Minibinder design against ribosomal protein bS6

The binder covers a patch of small ribosomal subunit protein bS6 from Aerophobetes bacterium that takes in an exposed strand, a neighbouring helix, a loop and the C-terminal tail. All structures and outcomes here are model predictions, untested by experiment.

Target sequence: MDTYEVILAFQPELDEEIRKATLEKLESIISDGKGKIEDLNQLGMRKFAYEVKKAKEGFFVLASFQTEPSQISRIREFLNSDEVIVRAMLTKQRIPAKGEKDGQSEQSAVDRTSHQGT

Starting binder (71 residues): QKFVLYPIGSGLYEDDNPNSRDYLFKFALTYDSGEVQYYETWINSEGLTKEQIKLEQQVAFDFILEKVENQ

Modelled complex:
């Protein structure tokens, strides 16, 4: 079991009942793979950085879940093929094995790639 | 605790689906303590330009950064 987070964006004028049904499909797929949704937060309307499927914004939902790594392809396929999900971003945090070396690149990617909290 | 978030690789993610256009971004989060955490982000790259893929990498980076800052 690994922990994943997915950000989903739905069509901006999508009926709430259809959005709920789509989220229930996702939960069913995860459950069939013996996974579990840990948390689900409806973030609301947010703007995209560029137009996605002719939409400038979408209704965002953040879900945290656990599943076996073997199930991720099935989840990604659902996210890519569902008609009402206009964008999905799936993130995994990997805890390095004990003694594993730092995989750091030589450069920051952007101006704000570092955050200094003191 | 100070930390730095770096991109450490990206590219098309190959799996068993030959039609898949999933794109993988990899990041490393390093702390002054020497602790390292890794993040991997998948997106569908179908129909995206190179510029849009770079924007998606920035979106993933910002999401991880916000998550880490709110811990």
């Amino acid at each position: 079991m690994d922990t994943y987070e997915v950000i989903l964006a739905f069509q901006p004028e999508l009926d709430e009942e259809i959005r709920k049904a789509t989220l229930e499909k996702l939960e069913s797929i995860i459950s069939d793979g013996k996974g579990k949704i840990e948390d689900l937060n409806q973030l609301g309307m947010r703007k995209f950085a560029y137009e996605v499927k002719k939409a400038k914004e979408g209704f965002f939902v953040l879900a945290s879940f656990q599943t076996e790594p073997s199930q991720i392809s099935r989840i990604r396929e659902f996210l890519n093929s569902d008609e009402v999900i206009v964008r999905a971003m799936l993130t995994k945090q990997r805890i390095p094995a004990k003694g594993e070396k730092d995989g750091q690149s030589e450069q920051s990617a952007v101006d704000r790639t570092s955050h200094q909290g003191t | 605790q100070k930390f730095v978030l770096y991109p450490i690789g990206s590219g098309l993610y190959e799996d068993d689906n030959p039609n898949s256009r999933d794109y993988l971004f990899k990041f490393a989060l390093t702390y002054d303590s020497g602790e390292v955490q890794y993040y991997e982000t998948w997106i569908n790259s179908e129909g995206l330009t190179k510029e849009q893929i770079k924007l998606e990498q920035q979106v993933a980076f910002d999401f991880i950064l916000e998550k880490v800052e709110n811990q």

Each mutant is made from the baseline, the best design so far, and compared with it. Changes are always in the binder.

The first mutant changes E to D at position 56, where the helix glutamate hydrogen-bonds to target Y50 and forms a salt bridge with target R87. The change is predicted to render the binder neither more nor less potent, and is not kept. The pose shifts and some contacts elsewhere go, but the shorter acid still reaches both partners and adds target M89.

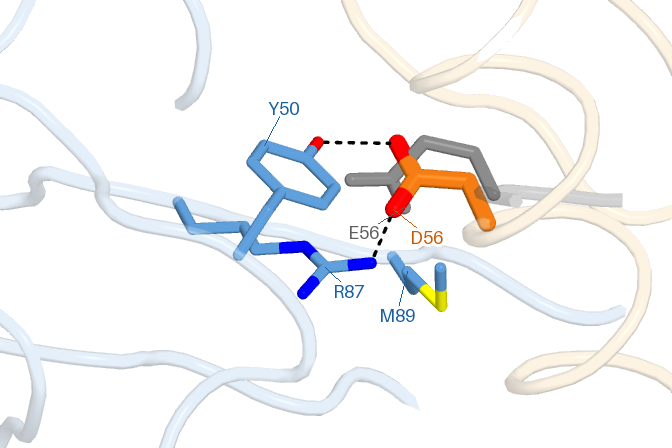
E to D at position 56, with the old side chain gray, the new one orange, and target Y50, R87 and M89 blue. Only one of the repeated predictions is pictured each time, with dashes for its possible hydrogen bonds; the text follows the consensus of the predictions, so the two can differ.

Next come Y to E at position 6, F to W at 61 and E to K at 69. Y6 rests on target Q104, while F61 and E69 graze target T113 and H115. In this variant, predicted binding is about as strong as in the baseline, which stays. E6 pairs with target R112, perhaps offsetting lost packing; W61 and K69 find no lasting partner.

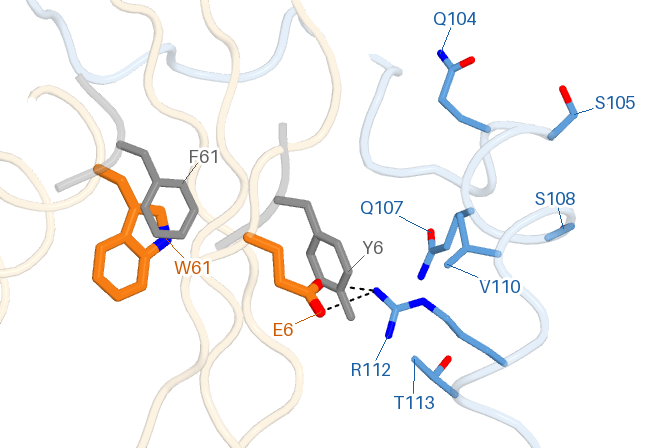
Y to E at position 6 and F to W at 61, with target Q104, R112 and T113.

Another mutant combines F to V at position 3, A to E at 60 and E to Y at 69. A60 lies against target M89, and the other two skim target H115. The set appears to impair modelled binding and is dropped. V3 and Y69 leave the target, while E60 adds a hydrogen bond to target T91. Placing a charge beside methionine may be costly, but no change is isolated.

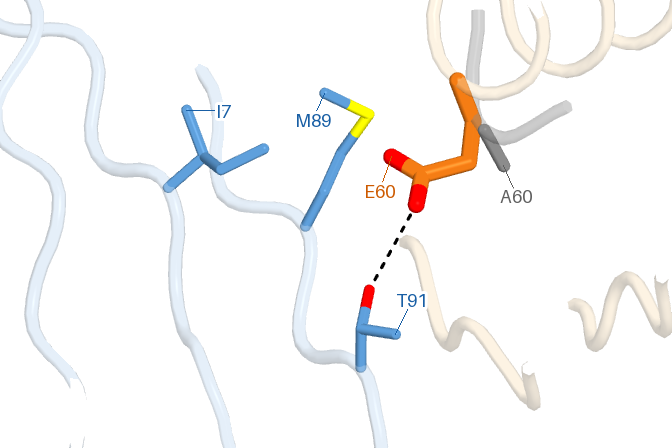
A to E at position 60, with target I7, M89 and T91.

K to D at position 2, T to E at 30 and V to I at 36 affect contacts with target T118 (from K2) and target D102 (from V36 and, faintly, T30). They leave the binder's predicted potency about the same and are not retained. D2 and I36 only brush the target and E30 has no stable contact, suggesting that the original contacts contribute little.

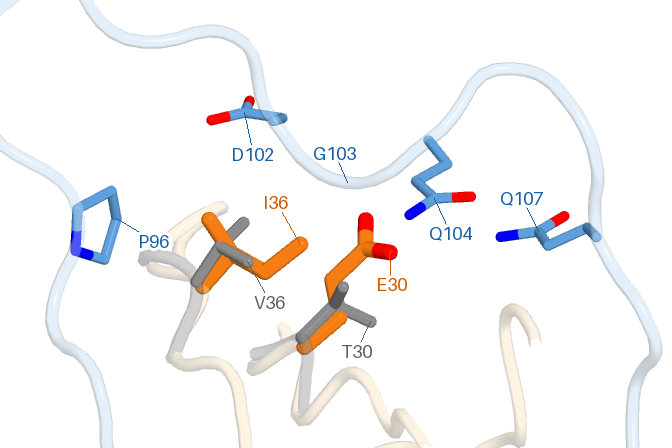
V to I at position 36 and T to E at 30, with target P96, D102 and G103.

F to Y at position 3 and A to G at 60 accompany E to D at 56. The old residues meet target H115 (lightly), M89 and the Y50/R87 pair, respectively. Here the computed association is far weaker than in the baseline, which stands. The pose moves, Y3 loses contact and G60 hardly reaches target M89. D56 is tolerated alone, so suspicion falls on the other changes; glycine both removes packing and tends to destabilize helices.

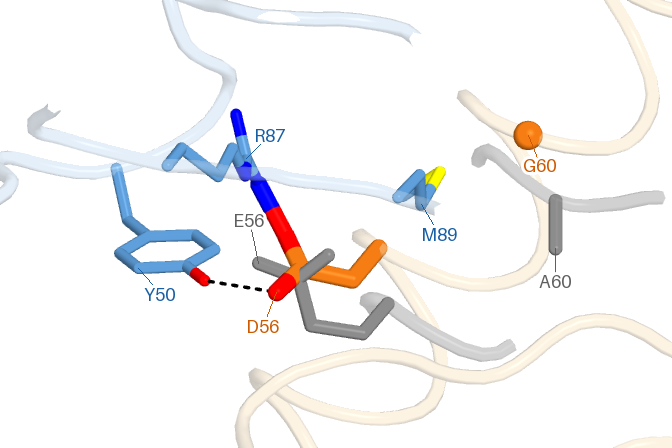
E to D at position 56 and A to G at 60, with target Y50, R87 and M89.

The next changes are L to E at position 5, P to A at 7 and L to Y at 55. L5 grazes target T113, P7 has no regular partner, and L55 sits on target Y50. Together they appear to impair predicted binding and are discarded. Y55 extends to target A49, but neither E5 nor A7 engages. A charge replacing the strand's leucine may disturb the binder's own packing.

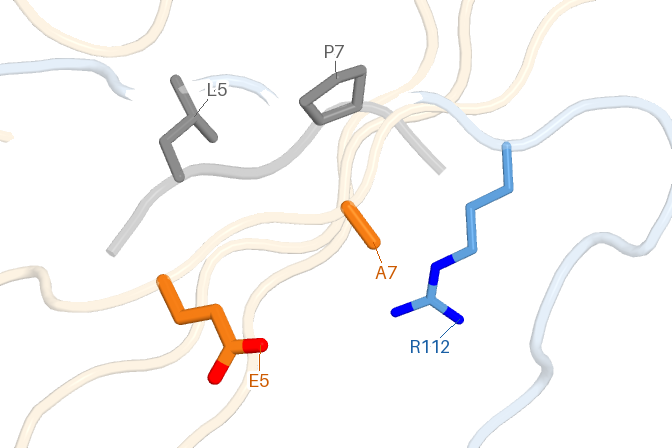
P to A at position 7 and L to E at 5, near target R112, with the old binder overlaid on the new pose.

D to E at position 22 lengthens a loop residue that lies against target R76, forms a salt bridge with it and hydrogen-bonds to target N80. This renders the binder less potent in the model, so D22 stays. E22 keeps only the salt bridge, the pose shifts, and binder D15 loses its own bridge to target R76. Length seems to matter here as well as charge.

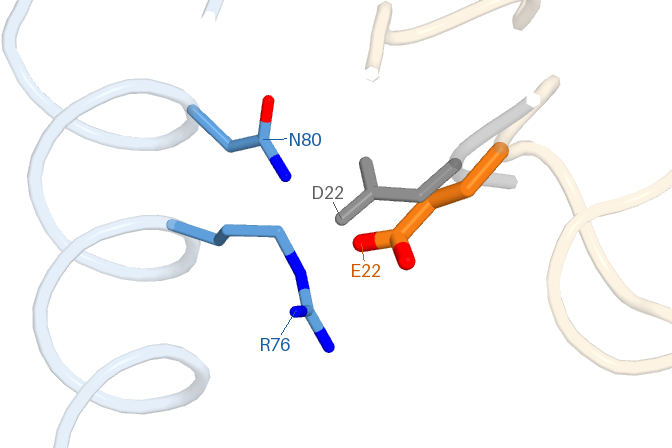
D to E at position 22, with target R76 and N80.

W to I at position 42 comes with L to W at 55 and D to L at 62. W42 covers target Y4, R76, L90 and K92, L55 meets target Y50, and D62 has no persistent contact. The variant is expected to bind more weakly than the baseline and is set aside. W55 adds target A49, but I42 retains only target R76 and the backbone bond to target L90. Losing the broad ring is a plausible cause.

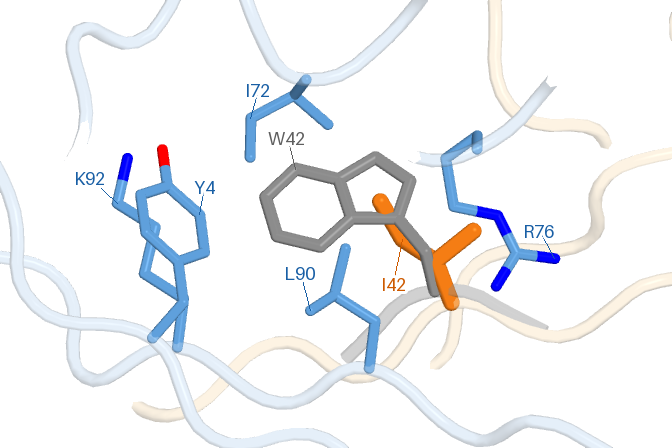
W to I at position 42, with target Y4, R76, L90 and K92.

V to L at position 4 alters a first-strand residue that just reaches target S114. The change appears to improve predicted binding, and this mutant becomes the baseline. L4 packs against target Q116, so its extra reach may help settle the target's tail along the strand.

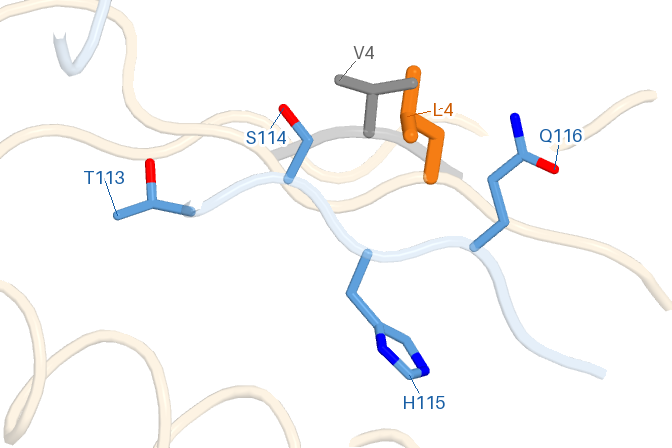
V to L at position 4, with target T113 through Q116.

The next mutant has S to L at position 20, E to D at 56 and V to E at 59. S20 has no stable partner, E56 holds target Y50 and R87, and V59 touches target M89. The combination is predicted to make the binder more potent, and all three changes enter the baseline. L20 lies on target R76 and E77, D56 keeps both partners, and E59 forms another salt bridge to target R87. Added packing and charge pairing may both help, though their shares are unknown.

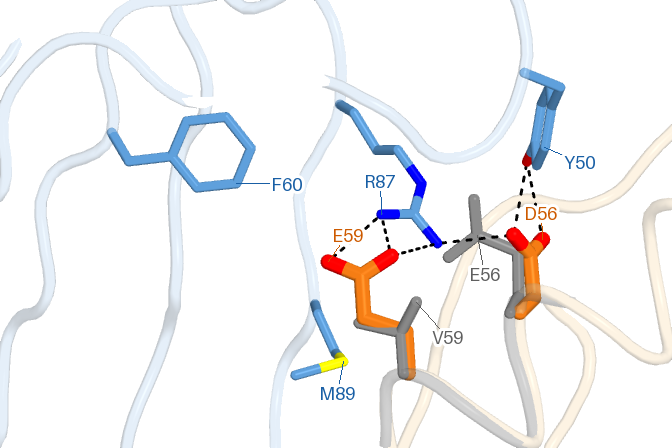
E to D at position 56 and V to E at 59, with target Y50, R87 and M89.

I to E at position 43 replaces a strand residue resting on target M89. In this variant, modelled binding is weaker than in the baseline, so I43 remains. E43 bridges to target R87 but abandons the methionine, and backbone bonds to the target's tail vanish. With binder D56 and E59 already at that arginine, another acid probably cannot repay the lost hydrophobic contact.

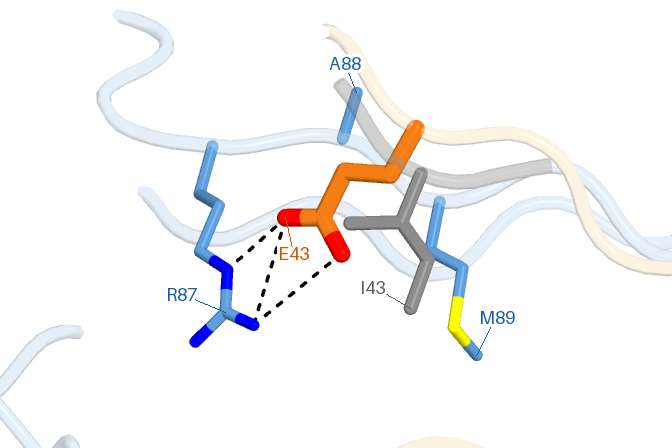
I to E at position 43, with target R87, A88 and M89.

L to F at position 20 enlarges the side chain lying across target R76 and E77. It appears to impair computed binding and is not adopted. F20 touches only target E77, which loses its hydrogen bond from binder N17. The rigid ring may fit these long side chains less well than leucine.

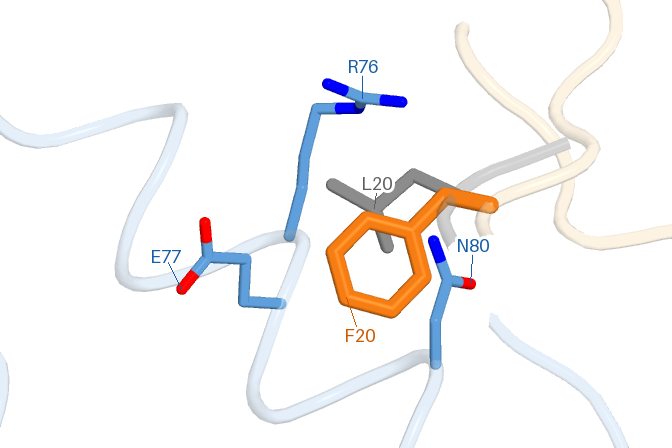
L to F at position 20, with target R76, E77 and N80 and the old binder overlaid on the new pose.

Y to L at position 6, E to K at 40 and E to R at 69 follow. In this baseline Y6 skims the target's tail, E40 pairs through its backbone with target K92, and E69 hydrogen-bonds to target H115. The changes lower the binder's predicted potency and are dropped. L6 meets target S114 and K40 keeps the backbone bond, but R69 disengages. That loss, or a positive charge beside target K92, could be responsible.

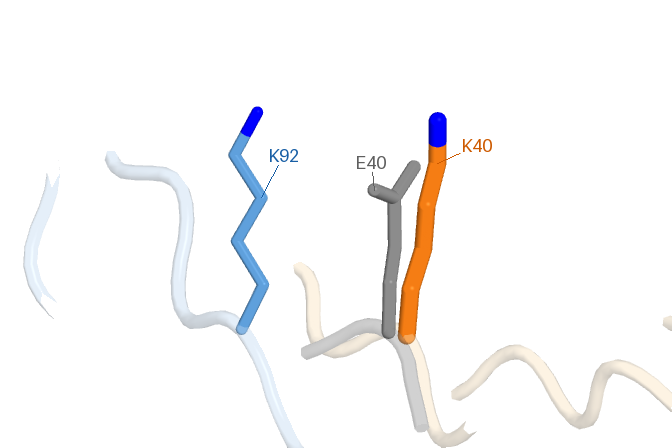
E to K at position 40, with target K92.

F to W at position 61 is tried alone, with F61 now lying against target T113, S114 and H115. Predicted binding is far weaker than in the baseline, which keeps F61. W61 makes no lasting contact, and binder F3 and L5 lose their backbone bonds to the tail. The same change is tolerated in the earlier combination, where F61 hardly meets the target, so ring size may matter only once the tail is seated.

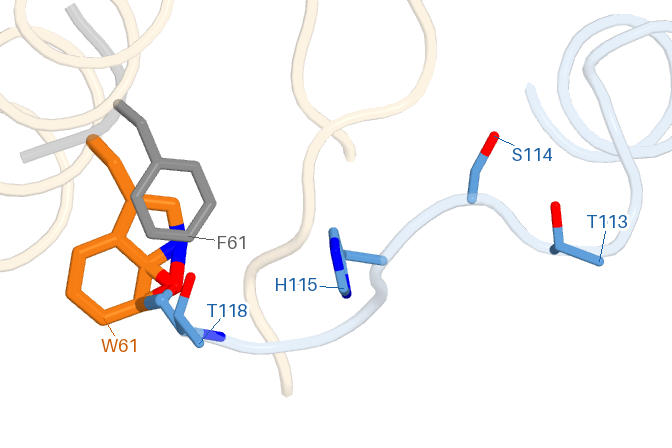
F to W at position 61, with target T113, S114 and H115.

P to T at position 7 replaces a proline that now touches target T113. This appears to impair binding in the model and is not carried forward. T7 loses the contact, the pose moves, and binder F3 lets go of the tail. Proline's rigidity may keep the first strand in position.

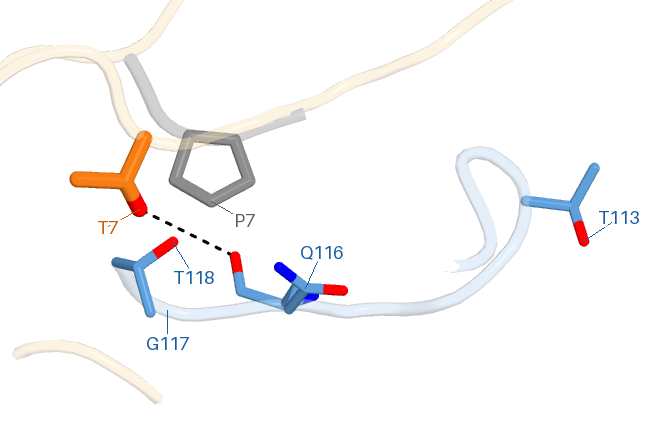
P to T at position 7, with target T113, Q116, G117 and T118.

K to V at position 2, F to L at 3 and Q to L at 58 are made together. K2 meets target T118, F3 lies on target H115 and G117 with a backbone bond to the latter, and Q58 grazes target T113. The binder is predicted to become far less potent, and the baseline holds. No new residue engages, and the pose shifts. Losing F3 may release the tail, though it is not tested separately.

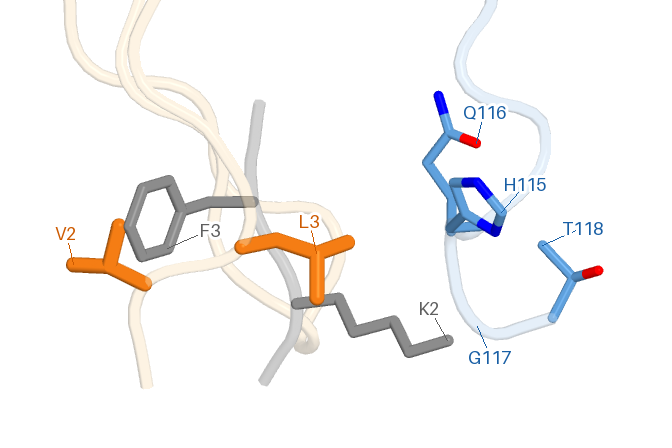
F to L at position 3 and K to V at 2, with target H115 through T118.

Another mutant carries F to T at position 3, D to H at 22 and W to D at 42. F3 holds the target's tail, D22 engages target R76 and N80, and W42 spans target R76, L90 and K92. Its computed binding is far weaker than the baseline's, and it is discarded. T3 disengages and H22 merely rests on target R76. D42 bridges to that arginine, apparently too little compensation for losses in several places.

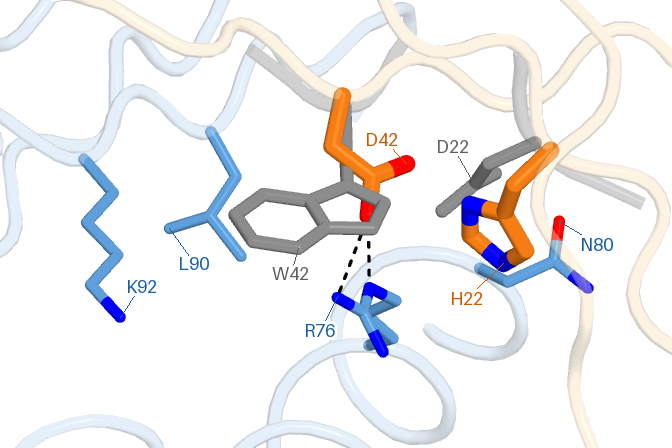
W to D at position 42 and D to H at 22, with target R76, N80, L90 and K92.

L to S at position 4 joins L to E at 20 and Y to T at 39. L4 now only brushes the tail, L20 covers target R76 and E77, and Y39 both contacts and hydrogen-bonds to target Q93. The set appears to impair predicted binding greatly and is not kept. The pose shifts, S4 and E20 lose contact, and T39 bonds to the backbone of target K92 instead. Reduced packing and repulsion from target E77 may both contribute.

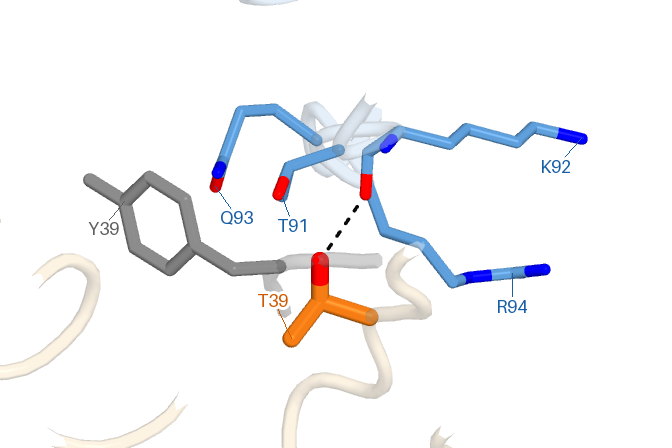
Y to T at position 39, with target T91 through R94.

L to M at position 4, D to W at 15 and D to L at 22 alter a light tail contact and both aspartates paired with target R76. They render the binder far less potent in the prediction, so the baseline is unchanged. M4 skims the tail, W15 rests on target S73 and R76, and L22 makes only glancing contacts. Leaving the arginine without these salt bridges is a likely cost.

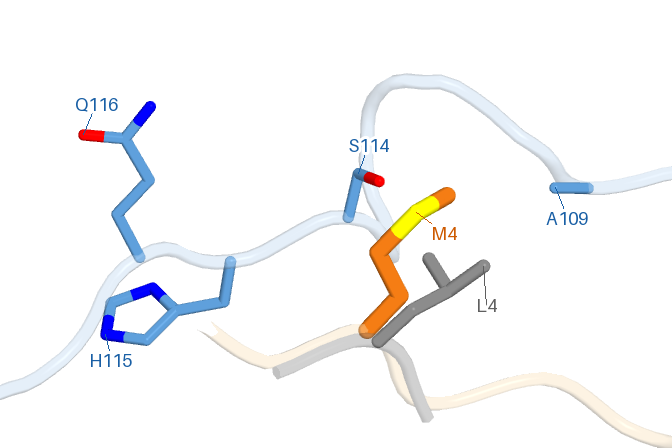
L to M at position 4, with target A109, S114, H115 and Q116.

The best design carries V to L at position 4, S to L at 20, E to D at 56 and V to E at 59. It is predicted to bind far better than the start, with a confidently modelled interface.

Final binder: QKFLLYPIGSGLYEDDNPNLRDYLFKFALTYDSGEVQYYETWINSEGLTKEQIKLDQQEAFDFILEKVENQ

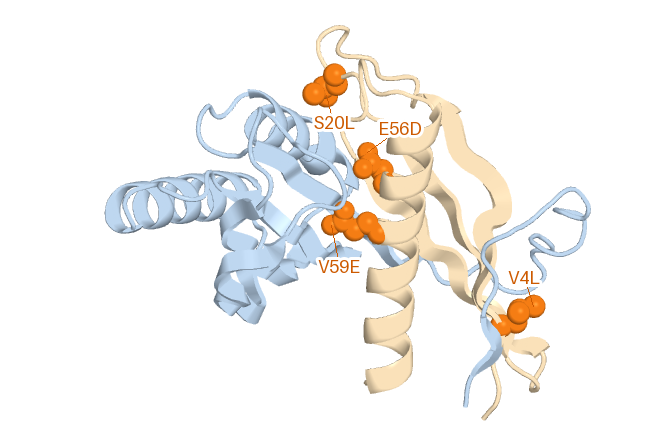
The final complex, with the target pale blue, the binder pale orange, and side chains that differ from the start as orange spheres.

The predictions favor a binder that pairs its backbone with target L90, K92 and R94 through positions 42, 40 and 38, with a broad aromatic at 42. Target M89 suits hydrophobic neighbours such as binder I43, A60 and F63. Target R87 suits acids at binder positions 56 and 59, while target R76 suits aspartates at 15 and 22 with leucine at 20. Along the target's tail, the model prefers binder F3, L4, P7 and F61, although this polar tail may be flexible and its placement deserves caution.

The predictions disfavor lengthening binder D22, enlarging L20 or a tail-bound F61, replacing P7 with threonine, and trading the packing of I43 for another salt bridge. Mutants that replace binder F3, A60 or W42 also fare worse, but that evidence comes only from combined changes.